# Editing a minibinder against a NusB/RsmB/TIM44 domain-containing protein

The target is the NusB/RsmB/TIM44 domain-containing protein from a Clostridiales bacterium.

Target sequence: MPQTARETALKILGRCRRDGAFSDALLASAVKEAALSEKDSALCTRLCYGVLQNAALCDFYIDSFSIGRSGKIEPKVRDILRLSVYQILFMDKIPPHAAVSEGVELCKKNSLSRASGFVNALLRKIVSQRDSLPEVPREDGTSYLSVKYSHPRELVGLLLTHFDFDFTEGLLCANNTPYQLLYSLILQN

Starting binder: MSEEEIKEKIIKYMKKVLIEFVEKFPGTGGIALHLKKKIEELAEAGNYEEAKKIIEKLEKIVKQ

The predicted pose of the binder on its target:
């Protein structure tokens, strides 16, 4: 039975969380197993990379909008929230209400119907305040950059040792270089 | 050991670690290339310990 791109992305995110690793091979095998069309494979790929590359920022917003400041959001519910938050914030062609309804549907499809009200309420708050979202705290530049750009603190600290703040921020926004060109440039004398 | 041999070993170690880094952290190509340039500049200036220190820190991040 074919799965949706979003169902497949959720499974990949769960495996990455449990296994502590992501790979192109994991993504490719999951896309093939789900029998996704080329269009849905591209969407699944964008969702997986987008969430992983922005997980700390998504979590910042999820935690900011959690009623009662609950730290006990179930891991799979948090994966669903990350997926919808990424779509709301970064994917202009996805209507925000669709990102909300798809998140609720993922709860129902994954035996998490008890969380669907919470997911719906949290995501609607994020949508309604999209133009006035909380800012990541700026008091510690290393922490700020680490959360905003979802890079390990140790890496950000290393960069700030050798580059100024604005240059480091630009590096953390790094665009994708095709791997064959990138490998050639690294190996070049 | 000659200075050329020291530089060559640093560059070889750097290349190995940078490849592992970009494979583990998709989208870090710009970071990797700027770190490469910094390490090469330090090694060319004779600052071998500082060059090695950057590579070692990066390797620890990769192995976390």
């Amino acid at each position: 039975m074919p799965q949706t791109a979003r169902e497949t992305a959720l499974k990949i995110l769960g495996r990455c969380r449990r296994d502590g690793a992501f790979s192109d091979a994991l993504l490719a095998s999951a896309v093939k197993e789900a029998a996704l069309s080329e269009k849905d494979s591209a969407l699944c790929t964008r969702l997986c990379y987008g969430v992983l590359q922005n997980a700390a920022l998504c979590d910042f917003y999820i935690d900011s909008f959690s009623i009662g400041r609950s730290g006990k959001i179930e891991p799979k519910v948090r994966d669903i929230l990350r997926l919808s938050v990424y779509q709301i914030l970064f994917m202009d062609k996805i209507p925000p209400h669709a990102a909300v309804s798809e998140g609720v549907e993922l709860c129902k499809k994954n035996s998490l119907s008890r969380a669907s009200g919470f997911v719906n309420a949290l995501l609607r708050k994020i949508v309604s305040q999209r133009d006035s979202l909380p800012e990541v705290p700026r008091e510690d530049g290393t922490s700020y950059l680490s959360v905003k750009y979802s890079h390990p603190r140790e890496l950000v600290g290393l960069l700030l040792t050798h580059f100024d703040f604005d240059f480091t921020e630009g590096l953390l926004c790094a665009n994708n270089t095709p791997y064959q060109l990138l490998y050639s440039l690294i190996l070049q004398n | 050991m000659s200075e050329e041999e020291i530089k060559e070993k640093i560059i070889k170690y750097m290349k190995k670690v940078l490849i592992e880094f970009v494979e583990k952290f998709p989208g870090t190509g710009g970071i990797a290339l700027h770190l490469k340039k910094k390490i090469e500049e330090l090694a060319e200036a004779g600052n071998y310990e500082e060059a090695k220190k950057i590579i070692e820190k990066l390797e620890k991040i990769v192995k976390q």

All structures and binding outcomes here are computed predictions, not laboratory measurements.

## Variant 1

Q: The starting binder is our first reference. Its Leu58, in helix 3, only grazes target Leu155 and Leu158. Is Leu58→Ser predicted to outperform the reference at binding?

A: No, it is predicted to underperform by a wide margin. Ser58 still grazes target Leu158, but distant binder Lys15 loses its contacts with target Leu187 and Asn189. The leucine may support the binder's own helix packing, which a small polar serine would do poorly.

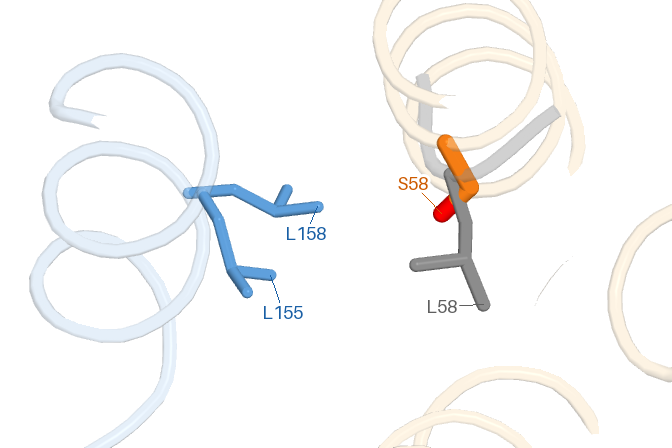
Leu58→Ser near target Leu155 and Leu158, with the old side chain gray, the new one orange and target residues blue. In every panel, a dashed line is a polar contact in that particular model; the text counts only contacts that most of the models share.

## Variant 2

Q: Binder Gly29, in helix 2, lightly brushes target Leu182. How does Gly29→Ala change predicted binding?

A: It erodes predicted binding. The added methyl rests against target Thr177 and Leu182, but hydrogen bonds from binder Val22 to target Tyr179 and from binder Lys15 to target Asn189 disappear. Even this little bulk may nudge helix 1 out of place.

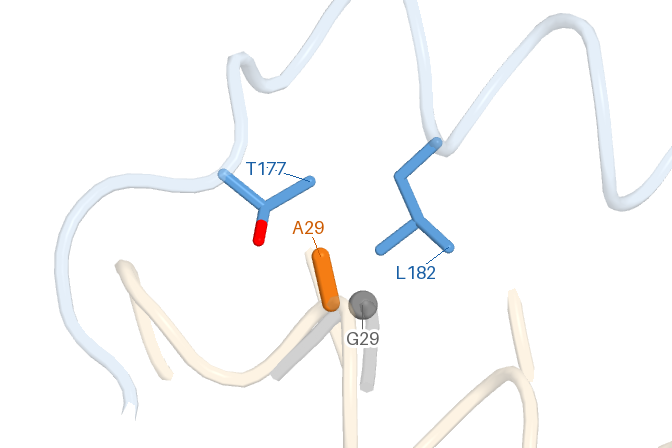
Gly29→Ala beside target Thr177 and Leu182.

## Variant 3

Q: Binder Leu18 and Phe21, in helix 1, meet target Ile186 and Leu155 respectively. Binder Lys38, in helix 2, meets target His162, while binder Leu58 grazes target Leu155 and Leu158. True or false: Leu18→Gly/Phe21→Gln/Lys38→Asn/Leu58→Asp is expected to favor binding.

A: False; it is expected to disfavor binding strongly. The binder cannot be placed reliably, so its new contacts are unknown. Removing several hydrophobic side chains probably harms both fold and interface, though no single edit can be blamed.

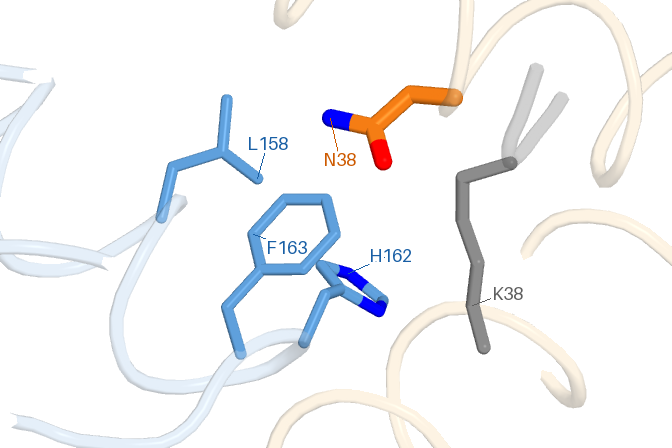
Lys38→Asn near target Leu158, His162 and Phe163, with the variant laid onto the reference's pose.

## Variant 4

Q: Binder Glu40, in helix 2, just reaches target Gln188. Does Glu40→Leu outperform the reference in predicted binding?

A: Yes, it is predicted to outperform, and it becomes the reference. Leu40 has no lasting target contact, but binder Lys36 gains hydrogen bonds to the backbone of target Leu185 and Ile186. The benefit seems indirect: removing a negative charge one helical turn away may free that lysine to face the target.

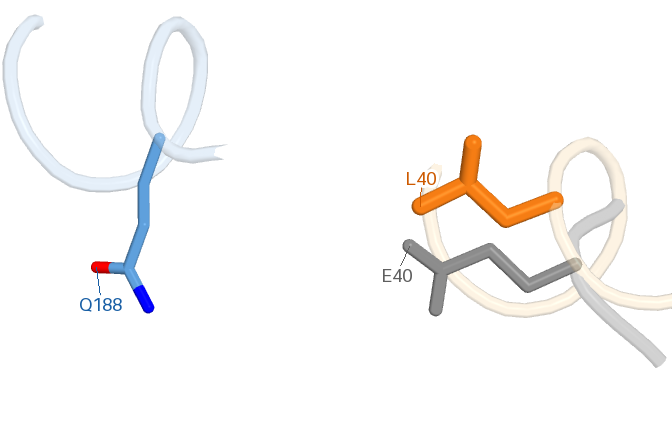
Glu40→Leu near target Gln188.

## Variant 5

Q: Binder Leu35, in helix 2, lies against target Leu159. Briefly, what does Leu35→Phe do to modelled binding?

A: It weakens modelled binding, so the leucine stays. The ring reaches target Phe163, Phe167 and Leu171, but the pose shifts. Binder Phe25, Pro26 and Ile31 lose target Pro152, Tyr49 and Leu155 respectively. The ring is probably too bulky to fit without moving its neighbors.

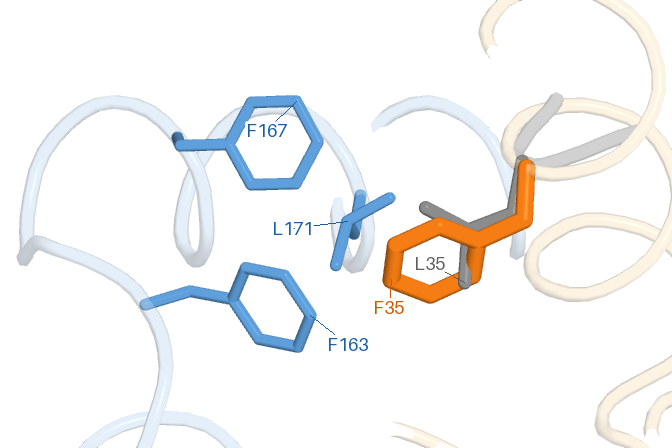
Leu35→Phe among target Phe163, Phe167 and Leu171, with the old binder laid onto the new pose.

## Variant 6

Q: Binder Lys15, in helix 1, hydrogen-bonds to target Asn189 and the Leu187 backbone. In binder helix 2, Ile31 touches target Leu155, Leu159 and Leu171, and His34 touches target Phe167 and Leu171. Binder Ile61, in helix 3, meets target Glu154 and Leu155. True or false: Lys15→Gln/Ile31→Val/His34→Phe/Ile61→Met favors predicted binding.

A: True. Predicted binding improves, and all four edits join the reference. Gln15 adds target Ile186, Val31 adds target His151 and Leu172, Phe34 adds target Phe163, and Met61 keeps the same partners. Binder Gly27 and Thr28 also engage target His151. Phenylalanine plausibly suits the target's oily, aromatic patch better than histidine does, but the credit belongs to the set.

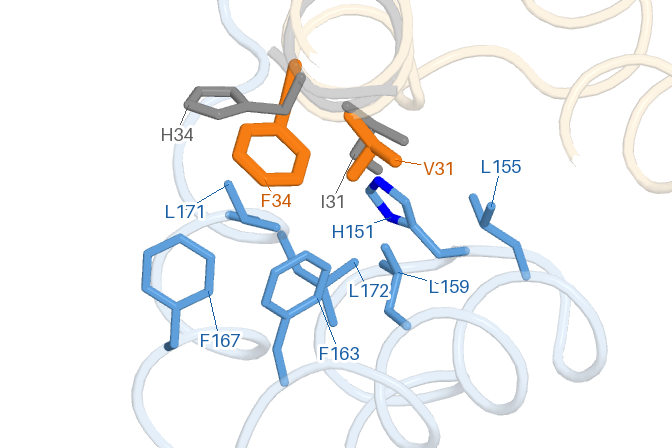
Ile31→Val/His34→Phe among target His151, Leu155, Leu159, Phe163, Phe167, Leu171 and Leu172.

## Variant 7

Q: Binder Val31 nestles among target His151, Leu155, Leu159, Leu171 and Leu172. Is Val31→Ala predicted to bind better than the reference?

A: No, they are predicted to perform alike, and valine stays. Ala31 keeps only target Leu155 and Leu159. Binder Thr28 and Leu35 pick up contacts with the target's leucines, which may compensate.

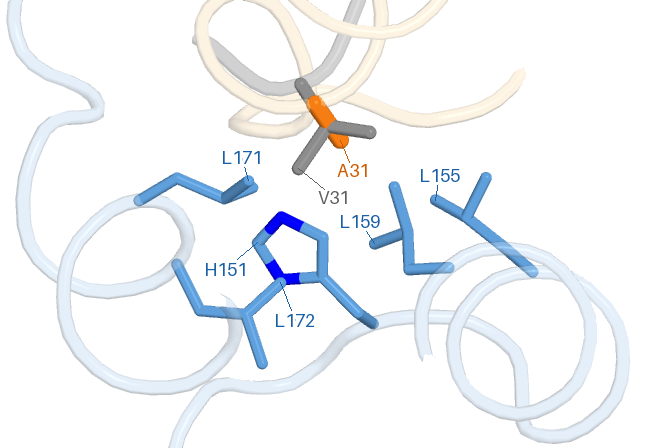
Val31→Ala among target His151, Leu155, Leu159, Leu171 and Leu172.

## Variant 8

Q: In the current reference, binder Lys38 has no consistent target partner. How does Lys38→Tyr change computed binding?

A: It boosts computed binding and is carried forward. Tyr38 hydrogen-bonds to target His162 and lies against both that residue and target Phe163. A rigid ring with a hydroxyl probably suits this partly polar, aromatic edge better than a flexible, charged chain.

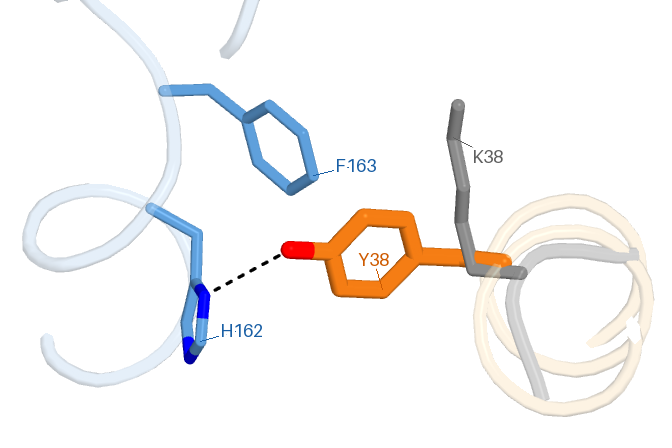
Lys38→Tyr beside target His162 and Phe163.

## Variant 9

Q: Binder Ile19, in helix 1, touches target Tyr183, Ile186 and Leu187. The backbone of binder loop residue Gly27 hydrogen-bonds to target His151. Binder Lys36 bonds to the target backbone at Leu185 and Gln188, and binder Tyr38 engages target His162 and Phe163. True or false: Ile19→Leu/Gly27→His/Lys36→Val/Tyr38→Lys is expected to favor binding.

A: False; predicted binding falls sharply, and no trustworthy arrangement of the complex emerges. The set reverses the helpful tyrosine edit and removes the amine of binder Lys36. Both may matter, but their shares cannot be separated.

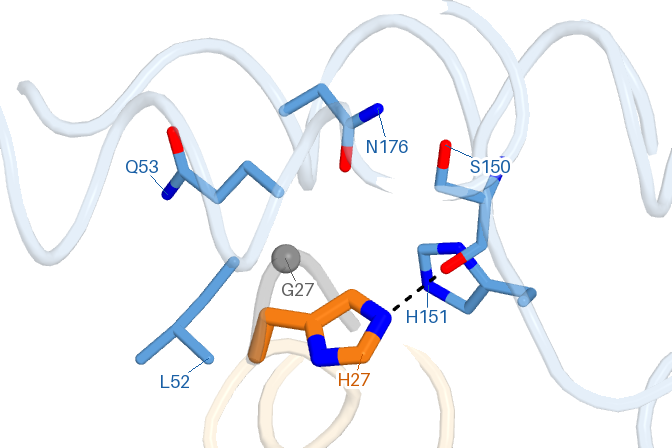
Gly27→His with target Leu52, Gln53, Ser150, His151 and Asn176.

## Variant 10

Q: Binder Phe21 leans on target Leu155. Does Phe21→Leu outperform the reference in modelled binding?

A: No, modelled binding is similar, and the reference stands. Leu21 only skims target Leu155, suggesting that the ring's closer contact contributes little.

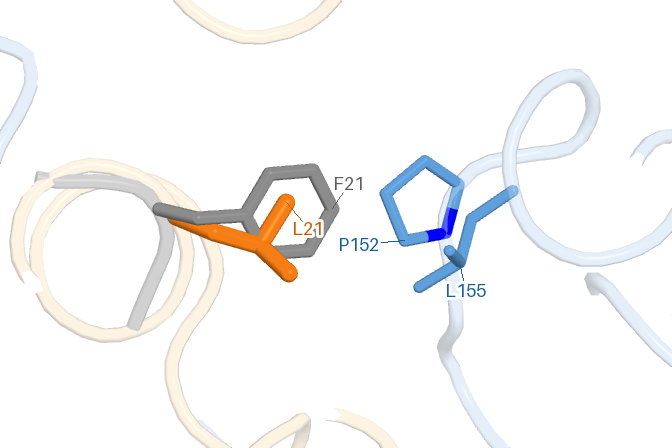
Phe21→Leu near target Pro152 and Leu155.

## Variant 11

Q: Gln64, at the binder's C-terminus, hydrogen-bonds to target Glu154. What does Gln64→Arg do to predicted binding?

A: It leaves predicted binding about as is and is not kept. Arg64 lies against target Glu154 and forms a salt bridge with it. At a chain end, water and mobility probably offset much of that attraction.

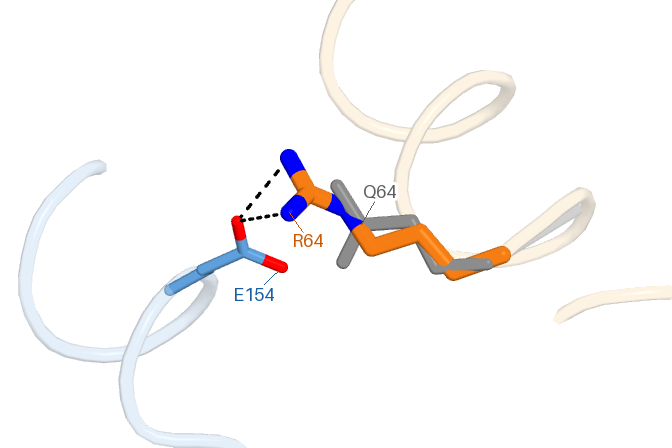
Gln64→Arg beside target Glu154.

## Variant 12

Q: Binder Glu50, in helix 3, makes glancing contact with target His162. True or false: Glu50→Asp favors computed binding.

A: False; computed binding is essentially unaffected, and glutamate stays. The shorter Asp50 keeps the charge but has no regular target contact, so the original touch probably matters little.

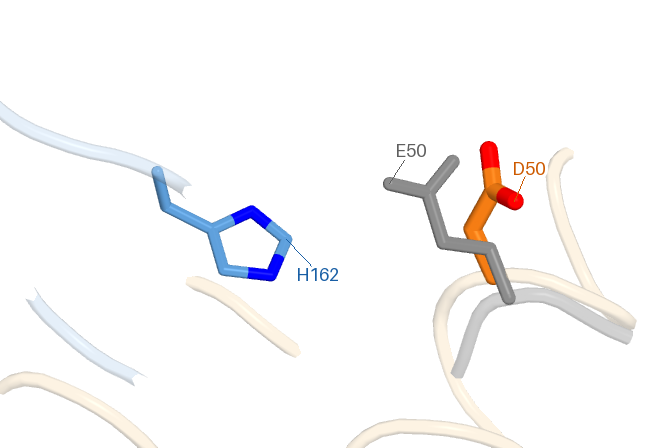
Glu50→Asp near target His162.

## Variant 13

Q: In binder helix 1, Gln15 hydrogen-bonds to target Ile186, Leu187 and Asn189; Glu23 bonds to target Tyr183 and, backbone to backbone, target Phe22; and Lys24 brushes target Gly20 and Ala21. Binder Val31 sits among the target's leucines. Is Gln15→Met/Glu23→Asp/Lys24→Phe/Val31→Ala predicted to outperform the reference?

A: No, it is predicted to underperform. Met15 touches target Leu187 but makes none of glutamine's hydrogen bonds. Asp23 keeps target Tyr183 and loses target Phe22, while Phe24 and Ala31 hardly reach the target. Lost hydrogen bonds are a plausible cause. Val31→Ala alone is neutral on an earlier reference, though its looser fit here could contribute.

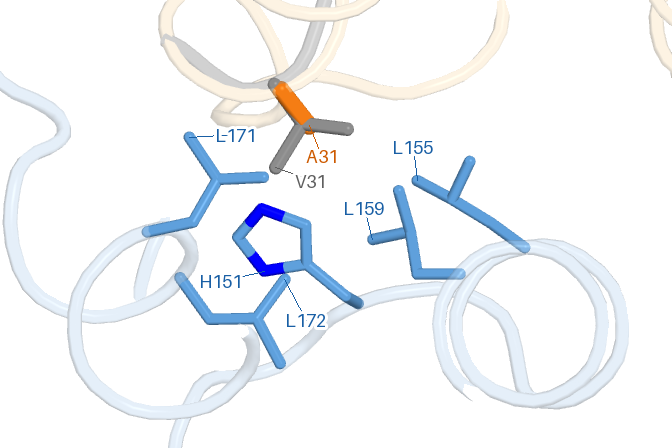
Val31→Ala with target His151, Leu155, Leu159, Leu171 and Leu172.

## Variant 14

Q: Return to binder Glu50 and its faint contact with target His162. How does Glu50→Leu change expected binding?

A: Expected binding stays about level, and the reference is unchanged. Leu50 does settle against target His162, but with glutamate, aspartate and leucine performing alike, this position appears peripheral.

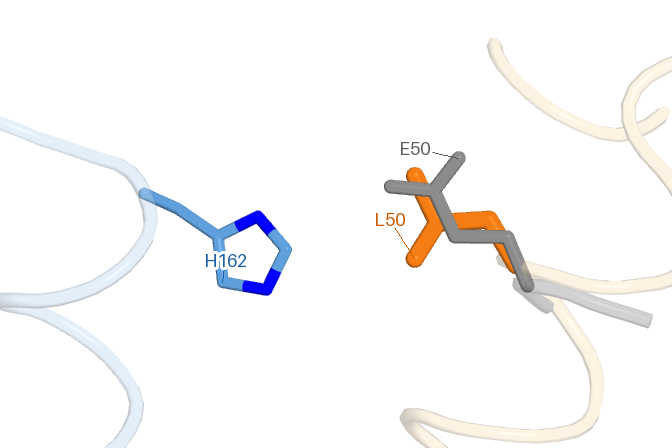
Glu50→Leu beside target His162.

## Variant 15

Q: Binder Val31 touches target His151 and the surrounding leucines. True or false: Val31→Ser favors predicted binding.

A: False; predicted binding hardly moves, so valine stays. Ser31 gives up the packing and hydrogen-bonds to target His151, which loses its bond to binder Gly27. The contacts do not fully explain this tolerance, but alanine and serine both suggest that valine's packing is dispensable.

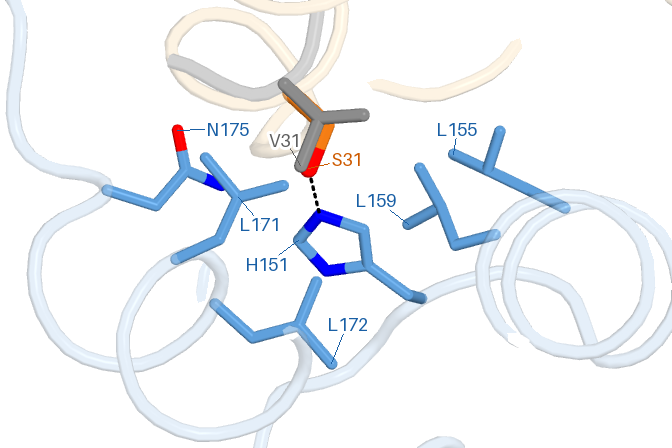
Val31→Ser among target His151, Leu155, Leu159, Leu171, Leu172 and Asn175.

## Variant 16

Q: Binder Phe21 still rests on target Leu155. Is Phe21→Tyr predicted to bind better than the reference?

A: No, the predictions are alike, and phenylalanine stays. Tyr21 keeps the same contact, and its hydroxyl finds no target partner, so it probably adds little.

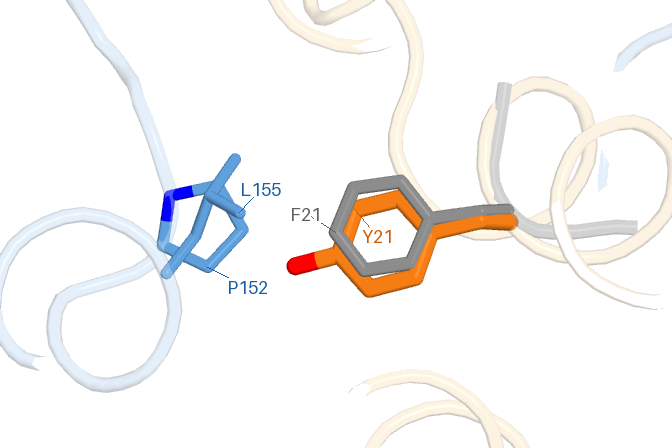
Phe21→Tyr near target Pro152 and Leu155.

## Variant 17

Q: Binder Gly27, in the loop between helices 1 and 2, hydrogen-bonds through its backbone to target His151. What does Gly27→His alone do to modelled binding?

A: It erodes modelled binding and is dropped. His27 touches target Leu52, Gln53 and Ser150, and hydrogen-bonds to target Asn175 and the backbone of target Leu52 and Ser150. However, the bond to target His151 goes, as does binder Gln15's bond to target Ile186. Glycine may permit a loop shape that histidine disturbs.

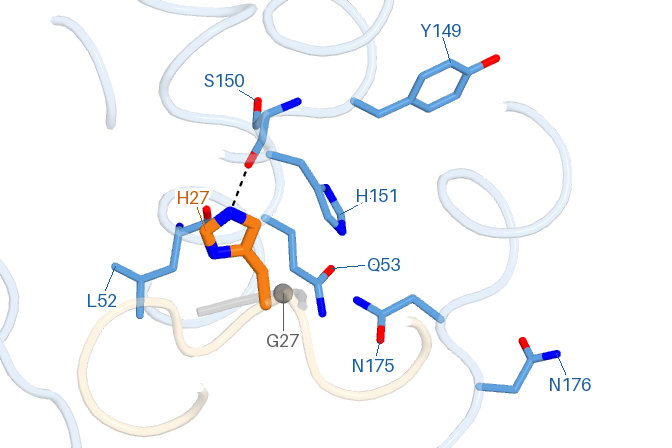
Gly27→His among target Leu52, Gln53, Ser150, His151 and Asn175.

## What the target wants

The best design is variant 8, which carries Lys15→Gln/Ile31→Val/His34→Phe/Lys38→Tyr/Glu40→Leu/Ile61→Met and is predicted to bind far better than the start.

Final binder: MSEEEIKEKIIKYMQKVLIEFVEKFPGTGGVALFLKKYILELAEAGNYEEAKKIIEKLEKMVKQ

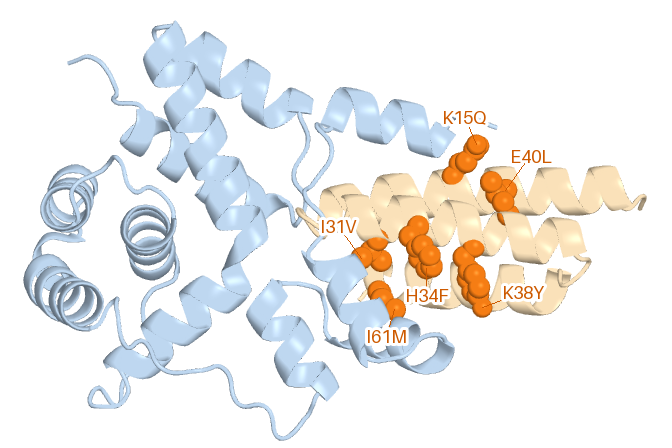
The final complex, with the target pale blue, the binder pale orange and side chains that differ from the start as orange spheres.

The predictions favor a hydrophobic face edged with hydrogen bonds. Binder Leu18, Ile19, Val22 and Leu33 cover the target stretch from Leu182 to Leu187, while polar Gln15 and Lys36 of the binder hold the nearby target backbone. Aromatic residues at binder positions 34 and 38 meet target His162, Phe163, Phe167 and Leu171, with the tyrosine's benefit shown on its own. Leucine at binder position 40 helps, apparently indirectly.

The predictions also favor keeping glycine at binder positions 27 and 29 and leucine at 35 and 58. Positions 21, 31, 50 and 64 tolerate the single edits tried, without gain. They disfavor added bulk at 27, 29 or 35, even when it brings new contacts, and a small polar residue at 58, however little that position touches the target.